Recognizing a strand edge on an IrrE N-terminal-like domain

An exposed β-strand offers backbone hydrogen bonds to almost any partner strand, so selective recognition depends on the side chains around it. In this target, a bacterial IrrE N-terminal-like domain-containing protein, such a strand lay between a largely hydrophobic surface and a patch of carboxylates and histidines. A binder had to suit both at once.

Target sequence: MRRGFKTEAERLAERQRAQLGLQPVDPLKIFDLAENLGVRVYSASDLVDRSALEELERLQPGAFSAATFNMPDGDTVAVYNPLSEPGRTNSDIAHELAHILLGHRLRDLQKIGGNTFFACDPEQEEEANWLAGCLLLPRPLLLREAYAKATPEAIAHKYHVSISMARFRLNASGVMMQARRSPQRRP

Starting design, a 68-residue minibinder: KEIEVNMFLRIDGDDNKDELREAAKELVLQIVEKLVELEILDSKGKVTIEVDGDDGDYSRLYFVIEED

Co-folded model of the target and the binder:
């Protein structure tokens, strides 16, 4: 990840949240961000037979969470699985919206055995994951939760994100160490 | 014209990989048909759907819809 990206991501997330009228500690409704970016969001249950969703769940619970459709004119449609856990769905959509905010492209094609593969840029995936975390769980929000000694599970529930996103943000942001050094800063 | 589809499809191991990919393809086809019905996609031209993507511990599936 390039130098200075983490600071830029926090500022970008702050601007996006401010455009939505959010205070630093407010939960982000990911569909409001999608709308602000011109991304139309649909539930898969409005677009497909329920049996198609149930077949994926039968084969492997939790296999499908979300997909994006990038149109030739530059528009994007996002489709989410309503059977998926909402925190996972919100975190996956935030990841895709982060790619849009960063201007990322997923266009590296490889052919192997007559199939076409897209190769993900690992640096772009790391950047998107970091920005998605800043959008959903900005540092001021995390610091308040760290002073309250909230678990990753409690944060995931309260802010409607995946447990893995909450754990990642707590570990990577440094707020747990900061709160430990200043225990009297309780809300 | 090409429509790029990026799907997060988590595949745990190889046991159901082919079945999961086929079910994901069927889901994408139904979505595309509905988007055409809603007039979000242009129904003109040829639609070609190619399925694949593999990204370490889970697969990202990419579909291309080509216009004639």
């Amino acid at each position: 990840m390039r130098r200075g990206f983490k600071t830029e991501a926090e500022r970008l997330a702050e601007r996006q949240r401010a455009q939505l009228g959010l205070q630093p500690v407010d939960p982000l409704k990911i569909f409001d961000l999608a709308e602000n970016l011109g991304v139309r969001v649909y539930s898969a249950s409005d677009l497909v037979d329920r049996s198609a969703l149930e077949e994926l769940e039968r084969l492997q619970p939790g296999a499908f969470s979300a997909a994006t459709f990038n149109m030739p004119d530059g528009d994007t449609v996002a489709v989410y699985n309503p059977l998926s856990e909402p925190g996972r769905t919100n975190s996956d959509i935030a990841h895709e919206l982060a790619h849009i905010l960063l201007g990322h492209r997923l266009r590296d094609l490889q052919k192997i055995g007559g199939n076409t593969f897209f190769a993900c840029d690992p640096e772009q995936e790391e950047e998107a994951n970091w920005l998605a975390g800043c959008l959903l769980l900005p540092r001021p929000l995390l610091l308040r939760e760290a002073y309250a000694k909230a678990t990753p599970e409690a944060i995931a529930h309260k802010y409607h994100v995946s447990i893995s996103m909450a754990r990642f943000r707590l570990n990577a942001s440094g707020v747990m160490m900061q709160a430990r050094r200043s225990p009297q800063r309780r809300p | 014209k090409e429509i790029e589809v990026n799907m997060f499809l988590r595949i745990d191991g190889d046991d159901n990989k082919d079945e999961l990919r086929e079910a994901a393809k069927e889901l994408v086809l139904q979505i595309v048909e509905k988007l055409v019905e809603l007039e979000i996609l242009d129904s003109k031209g040829k639609v070609t759907i190619e399925v694949d993507g593999d990204d370490g511990d889970y697969s990202r599936l990419y579909f291309v819809i080509e216009e004639d």

The binder's first strand paired with the target backbone from A66 to N70, while its helix lay against target L47, V48, L56, L59 and F69. All structures and outcomes here were computed, so each gain or loss in binding is a prediction rather than a measurement. Every trial changed binder residues in the running best and was judged against that design.

Trial 1 made the changes L27I+I40M. In the helix, L27 touched target V48, L53, L56 and F64, while I40, in the following loop, rested on target R40 and Y42. Predicted binding was essentially unchanged, and the starting design stayed. Isoleucine traded target V48 for A52, and methionine kept only target R40. Hydrophobic replacements of similar size seemed to be tolerated.

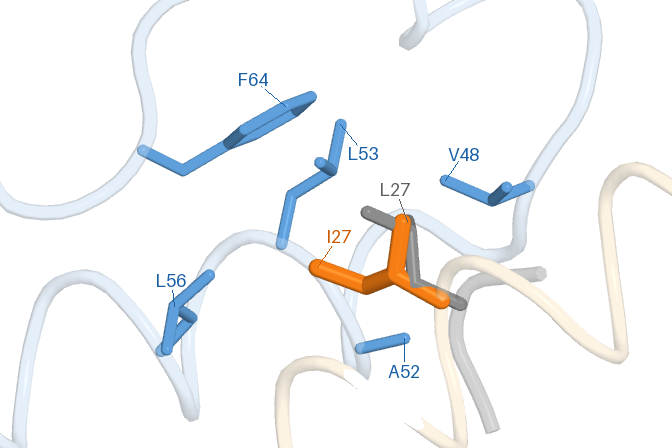
L27I among target V48, A52, L53, L56 and F64, with the old side chain gray, the new one orange and target residues blue. These views use one predicted model apiece and draw its polar contacts as dashes; the description keeps to bonds found in a majority of the models.

Trial 2 introduced F8Y+L35F. In the first strand, F8 lay against target H95 and E96, and in the helix L35 touched target F69. The pair was predicted to improve binding and became the running best. Y8 hydrogen-bonded to target E96, touched A66 and D92, and extended the backbone pairing to S65. F35 reached target L47, F69, M71 and V77. A hydroxyl plausibly suited the acidic patch and a larger ring the hydrophobic one, though their shares could not be separated.

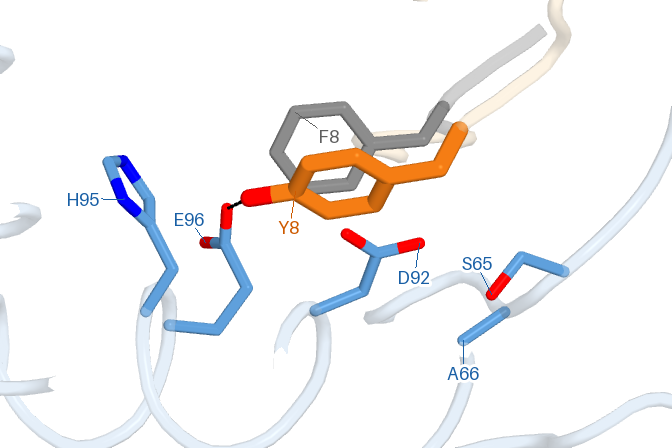
F8Y beside target S65, A66, D92, H95 and E96.

Trial 3 combined M7I+E50Q. M7, in the first strand, contacted target F64 and A67, and E50, in the second, hydrogen-bonded to the backbone of target T116 and F117. The modelled interaction stayed about level, and neither change was kept. Isoleucine retained methionine's partners, while glutamine kept the bond to target T116 and leaned on F118, so each probably did comparable work.

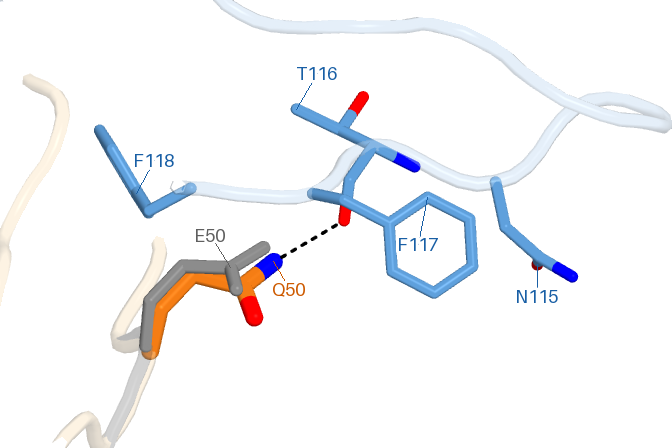
E50Q near target N115, T116, F117 and F118.

Trial 4 tested K34P+Y62W. The helical K34 lay against target L47, and Y62, in the third strand, against target R107 and F118. The modelled interaction got much weaker, and the pair was dropped. Proline only grazed target L47, and tryptophan settled against target L106, F118 and C120. Binder I31 and F35 lost target L47 and F69, respectively. Proline lacks the amide hydrogen a helix needs and may have distorted this stretch, although the bulkier tryptophan could also have contributed.

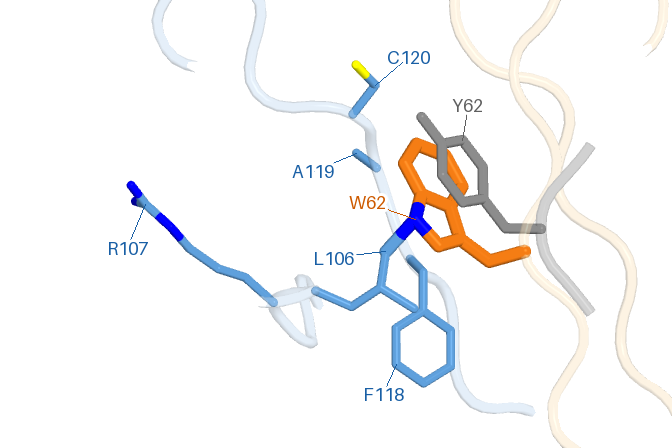
Y62W with target L106, R107, F118, A119 and C120.

Trial 5 made E4Y+Y8F in the first strand. E4 hydrogen-bonded to target N70 and touched L106 and F118, while Y8 bonded to target E96. The changes were expected neither to help nor to hurt, and were not adopted. Y4 met target L109, and F8 kept the backbone pairing but lost the bond to target E96. Either the hydroxyl at position 8 mattered little or the new ring at position 4 offset its loss.

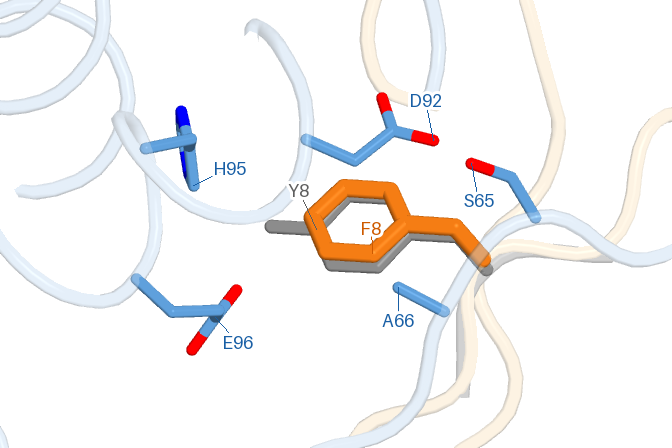
Y8F beside target S65, A66, D92, H95 and E96.

Trial 6 brought in F35V+I40W. F35 spanned target L47, F69, M71 and V77, and I40 touched target R40 and Y42. This was predicted to impair binding severely and was discarded. Valine reached only target M71 and V77, and tryptophan found no lasting partner. The smaller residue probably left the hydrophobic patch underfilled, and the larger may have fitted its loop poorly.

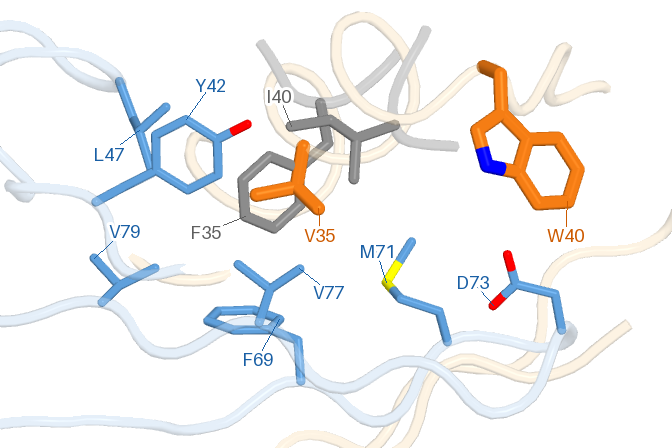
F35V+I40W with target Y42, L47, F69, M71, D73, V77 and V79.

Trial 7 changed loop residues with K1R+D12L. K1 touched target P72, and D12 hydrogen-bonded to target Q60 through both backbone and side chain. Predicted binding hardly moved, so the running best stood. Arginine still met target P72, and leucine lay against target Q60 without the hydrogen bonds. Such bonds may be worth little where water competes for them.

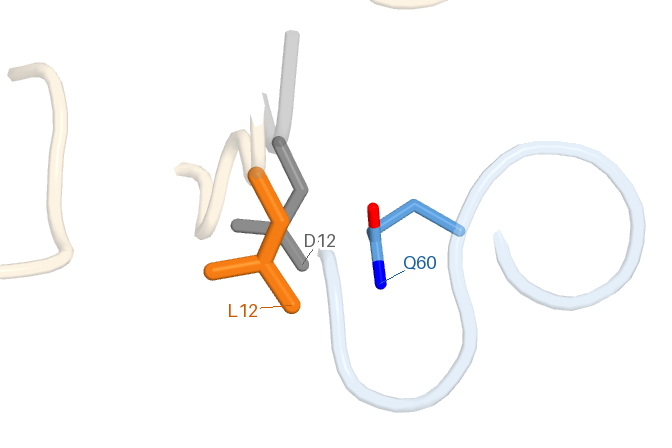
D12L next to target Q60.

Trial 8 applied I3V+E4F to the first strand. I3 contacted target F69 and P72, while E4 bonded to target N70 and touched L106 and F118. The modelled interaction got stronger, making this the running best. V3 added target M71 to its contacts. F4 kept the backbone pairing with target N70 and the contact with L106, but gave up the side-chain hydrogen bond and target F118. Valine favors strands, and phenylalanine may suit a neighboring leucine better than a carboxylate does, but the contacts did not fully explain the gain.

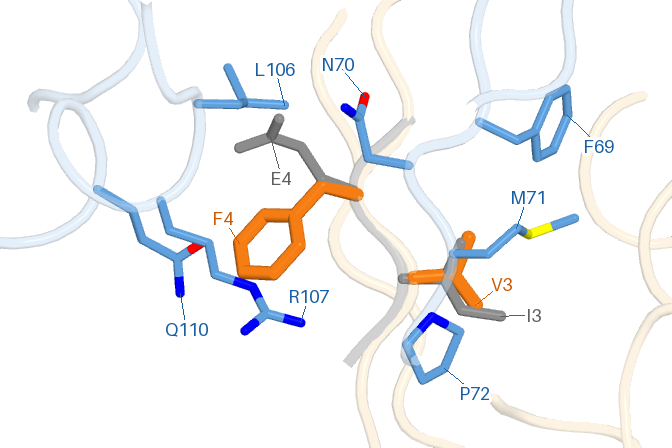
I3V+E4F with target F69, N70, M71, P72 and L106.

Trial 9 tested L27F+Y58G. L27 sat among target V48, A52, L53, L56 and F64, whereas Y58, in the third strand, only brushed target D92. The pair was expected to hurt greatly and was set aside. F27 additionally reached target A44, G58 had no stable contact, and binder Y8 lost target S65, A66 and D92. The ring may have crowded its pocket, or glycine may have loosened the binder's sheet.

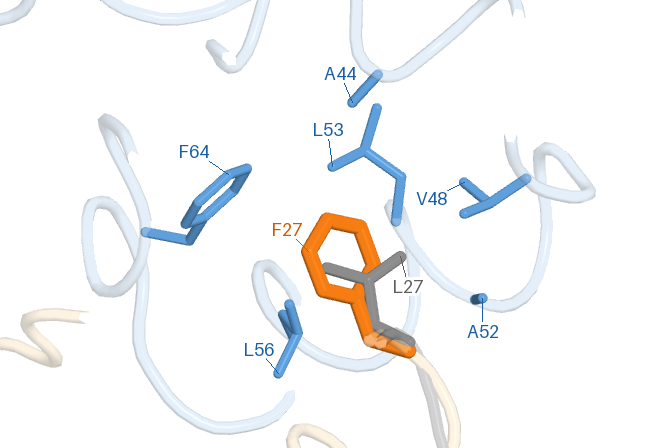
L27F among target A44, V48, A52, L53, L56 and F64.

Trial 10 introduced N6H+R60Q. N6 paired with the backbone of target T68 and hydrogen-bonded to E96, while binder R60, in the third strand, formed salt bridges with target E96 and E125. The changes were predicted to impair binding and were not kept. Histidine preserved asparagine's bonds, but glutamine made no persistent contact. Losing a positive charge beside the carboxylates was the likelier cause.

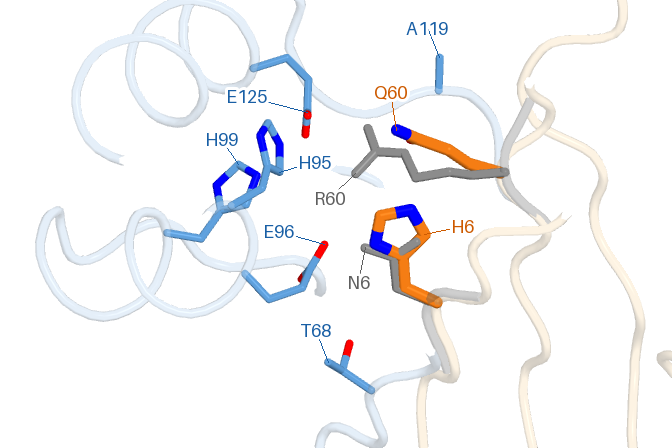
N6H+R60Q with target T68, H95, E96, H99 and E125.

Trial 11 combined M7W+I31V. M7 touched target F64 and A67, and the helical I31 met target L47, V48, F69 and V79. The modelled interaction became far weaker, leaving the running best in place. Tryptophan added target L56, valine lost target V48 and V79, and binder Y8 no longer paired with target S65 and A66. The indole may have pried the strands apart while the shorter valine left a gap.

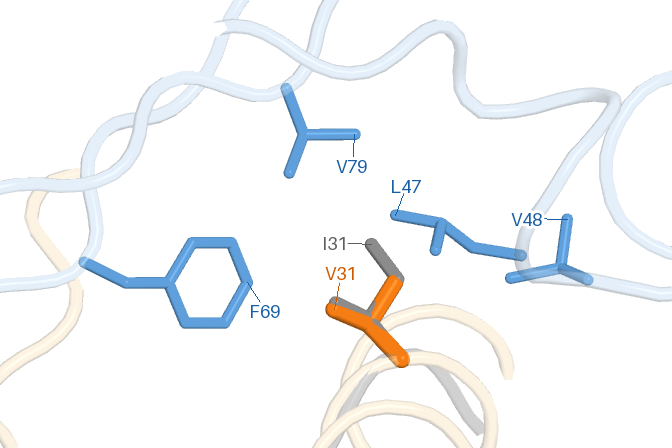
I31V among target L47, V48, F69 and V79.

Trial 12 made L27F+D54V. L27 occupied the pocket around target L53, L56 and F64, and D54, in the second strand, had no regular target partner. The pair was expected to hurt and was dropped. Valine likewise stayed clear of the target, F27 again reached target A44, and target L56 now met binder L20 instead of A23. Together with trial 9, this suggested that phenylalanine was too bulky here, although it was never tested alone.

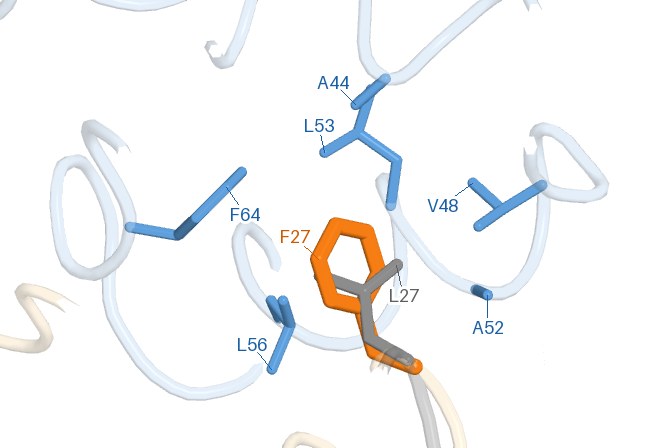
L27F with target A44, V48, A52, L53, L56 and F64.

Trial 13 tested L20V+I40Y. L20, early in the helix, touched target L59 and Q60, and I40 rested on target Y42. Predicted binding fell sharply, and neither change was retained. Valine kept leucine's partners, and tyrosine gained target R40 and a hydrogen bond to Y42, so the local contacts did not explain the loss. Binder Y8, however, lost its backbone pairing, which hinted at a wider shift.

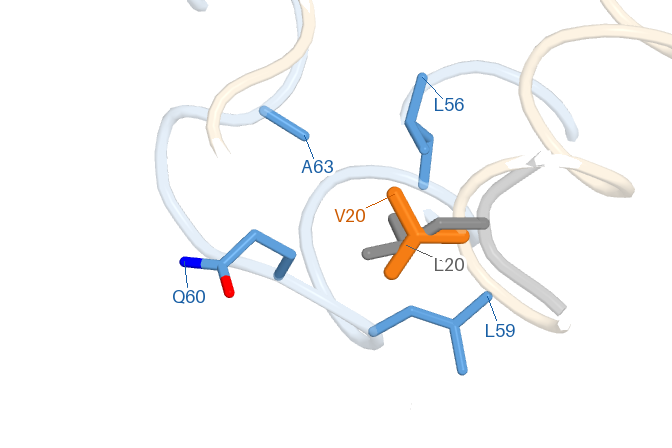
L20V near target L56, L59, Q60 and A63.

Trial 14 introduced L20G+Y62L. L20 lay against target L59 and Q60, and Y62 against target L106 and F118. This was predicted to impair binding greatly and was discarded. Glycine only skimmed target L56, L59 and Q60, and leucine scarcely reached target F117. Binder Y8 and R10 lost backbone bonds to target S65 and Q60, respectively. Reduced packing at both sites, perhaps with a less stable helix, was a likely cause.

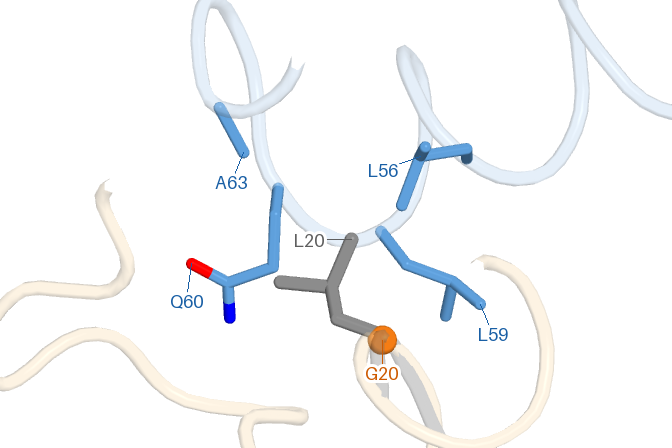
L20G near target L56, L59, Q60 and A63.

Trial 15 made E2K+Y8S in the first strand. E2 had only glancing contact with target N70, M71 and P72, while Y8 touched target A66 and D92 and bonded to E96. The modelled interaction got weaker, and the running best stood. Lysine remained just as peripheral. Serine kept the backbone pairing but none of the side-chain contacts, suggesting that the ring had contributed beyond the pairing itself.

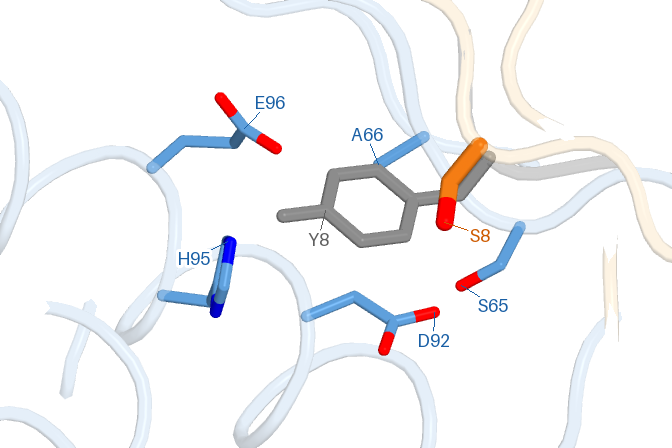
Y8S beside target S65, A66, D92, H95 and E96.

Trial 16 combined V3E+D55E. V3 contacted target F69, M71 and P72, and D55, in the second strand, sat near the like charge of target E125. The changes were expected to hurt badly and were rejected. Binder E55 moved clear of that charge, but E3 retained only target P72, and binder Y8 lost its bond to target S65. The cost of placing a carboxylate against a hydrophobic surface probably outweighed any relief from repulsion.

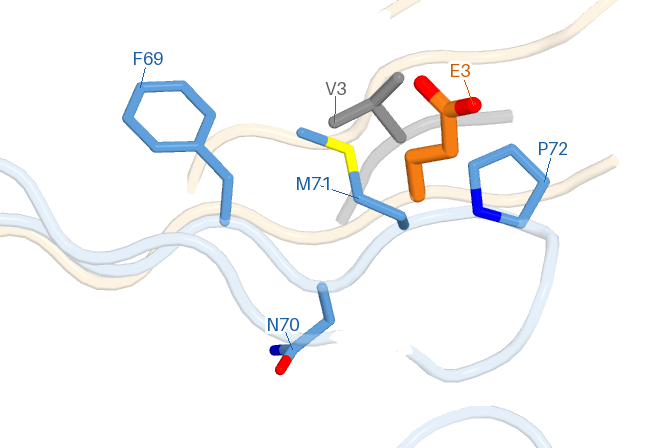
V3E with target F69, N70, M71 and P72.

The best design overall came from trial 8 and carried I3V+E4F+F8Y+L35F. It was predicted to bind far better than the starting design, and its interface was modelled with confidence.

Final sequence: KEVFVNMYLRIDGDDNKDELREAAKELVLQIVEKFVELEILDSKGKVTIEVDGDDGDYSRLYFVIEED

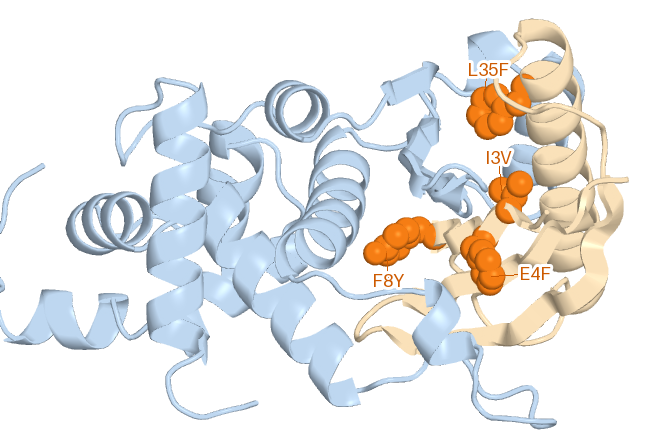
The final complex, with the target pale blue, the binder pale orange and side chains that differ from the start as orange spheres.

Because changes came in pairs, preferences at single positions remained inferences. The predictions favored a binder strand whose positions 4, 6 and 8 paired with the target backbone from S65 to N70. Toward the acidic patch, they favored an aromatic ring at binder position 8 and arginine at 60, facing target E96 and E125. Over the hydrophobic surface around target F69, they favored binder valine at 3, isoleucine at 31 and phenylalanine at 35. Leucine at 20 and a medium aliphatic residue at 27 completed the helix face, while binder F4 and Y62 covered target L106.

The predictions disfavored designs with a negative charge at position 3, large rings at 7, 27 or 40, smaller side chains at 8, 20, 31 or 35, or no positive charge at 60. Designs with proline or glycine introduced into the helix, or glycine into the sheet, also fared poorly. Every large predicted loss came with broken pairing between binder Y8 and target S65, so the favored side chains were those that filled the flanking surfaces while leaving the strands joined.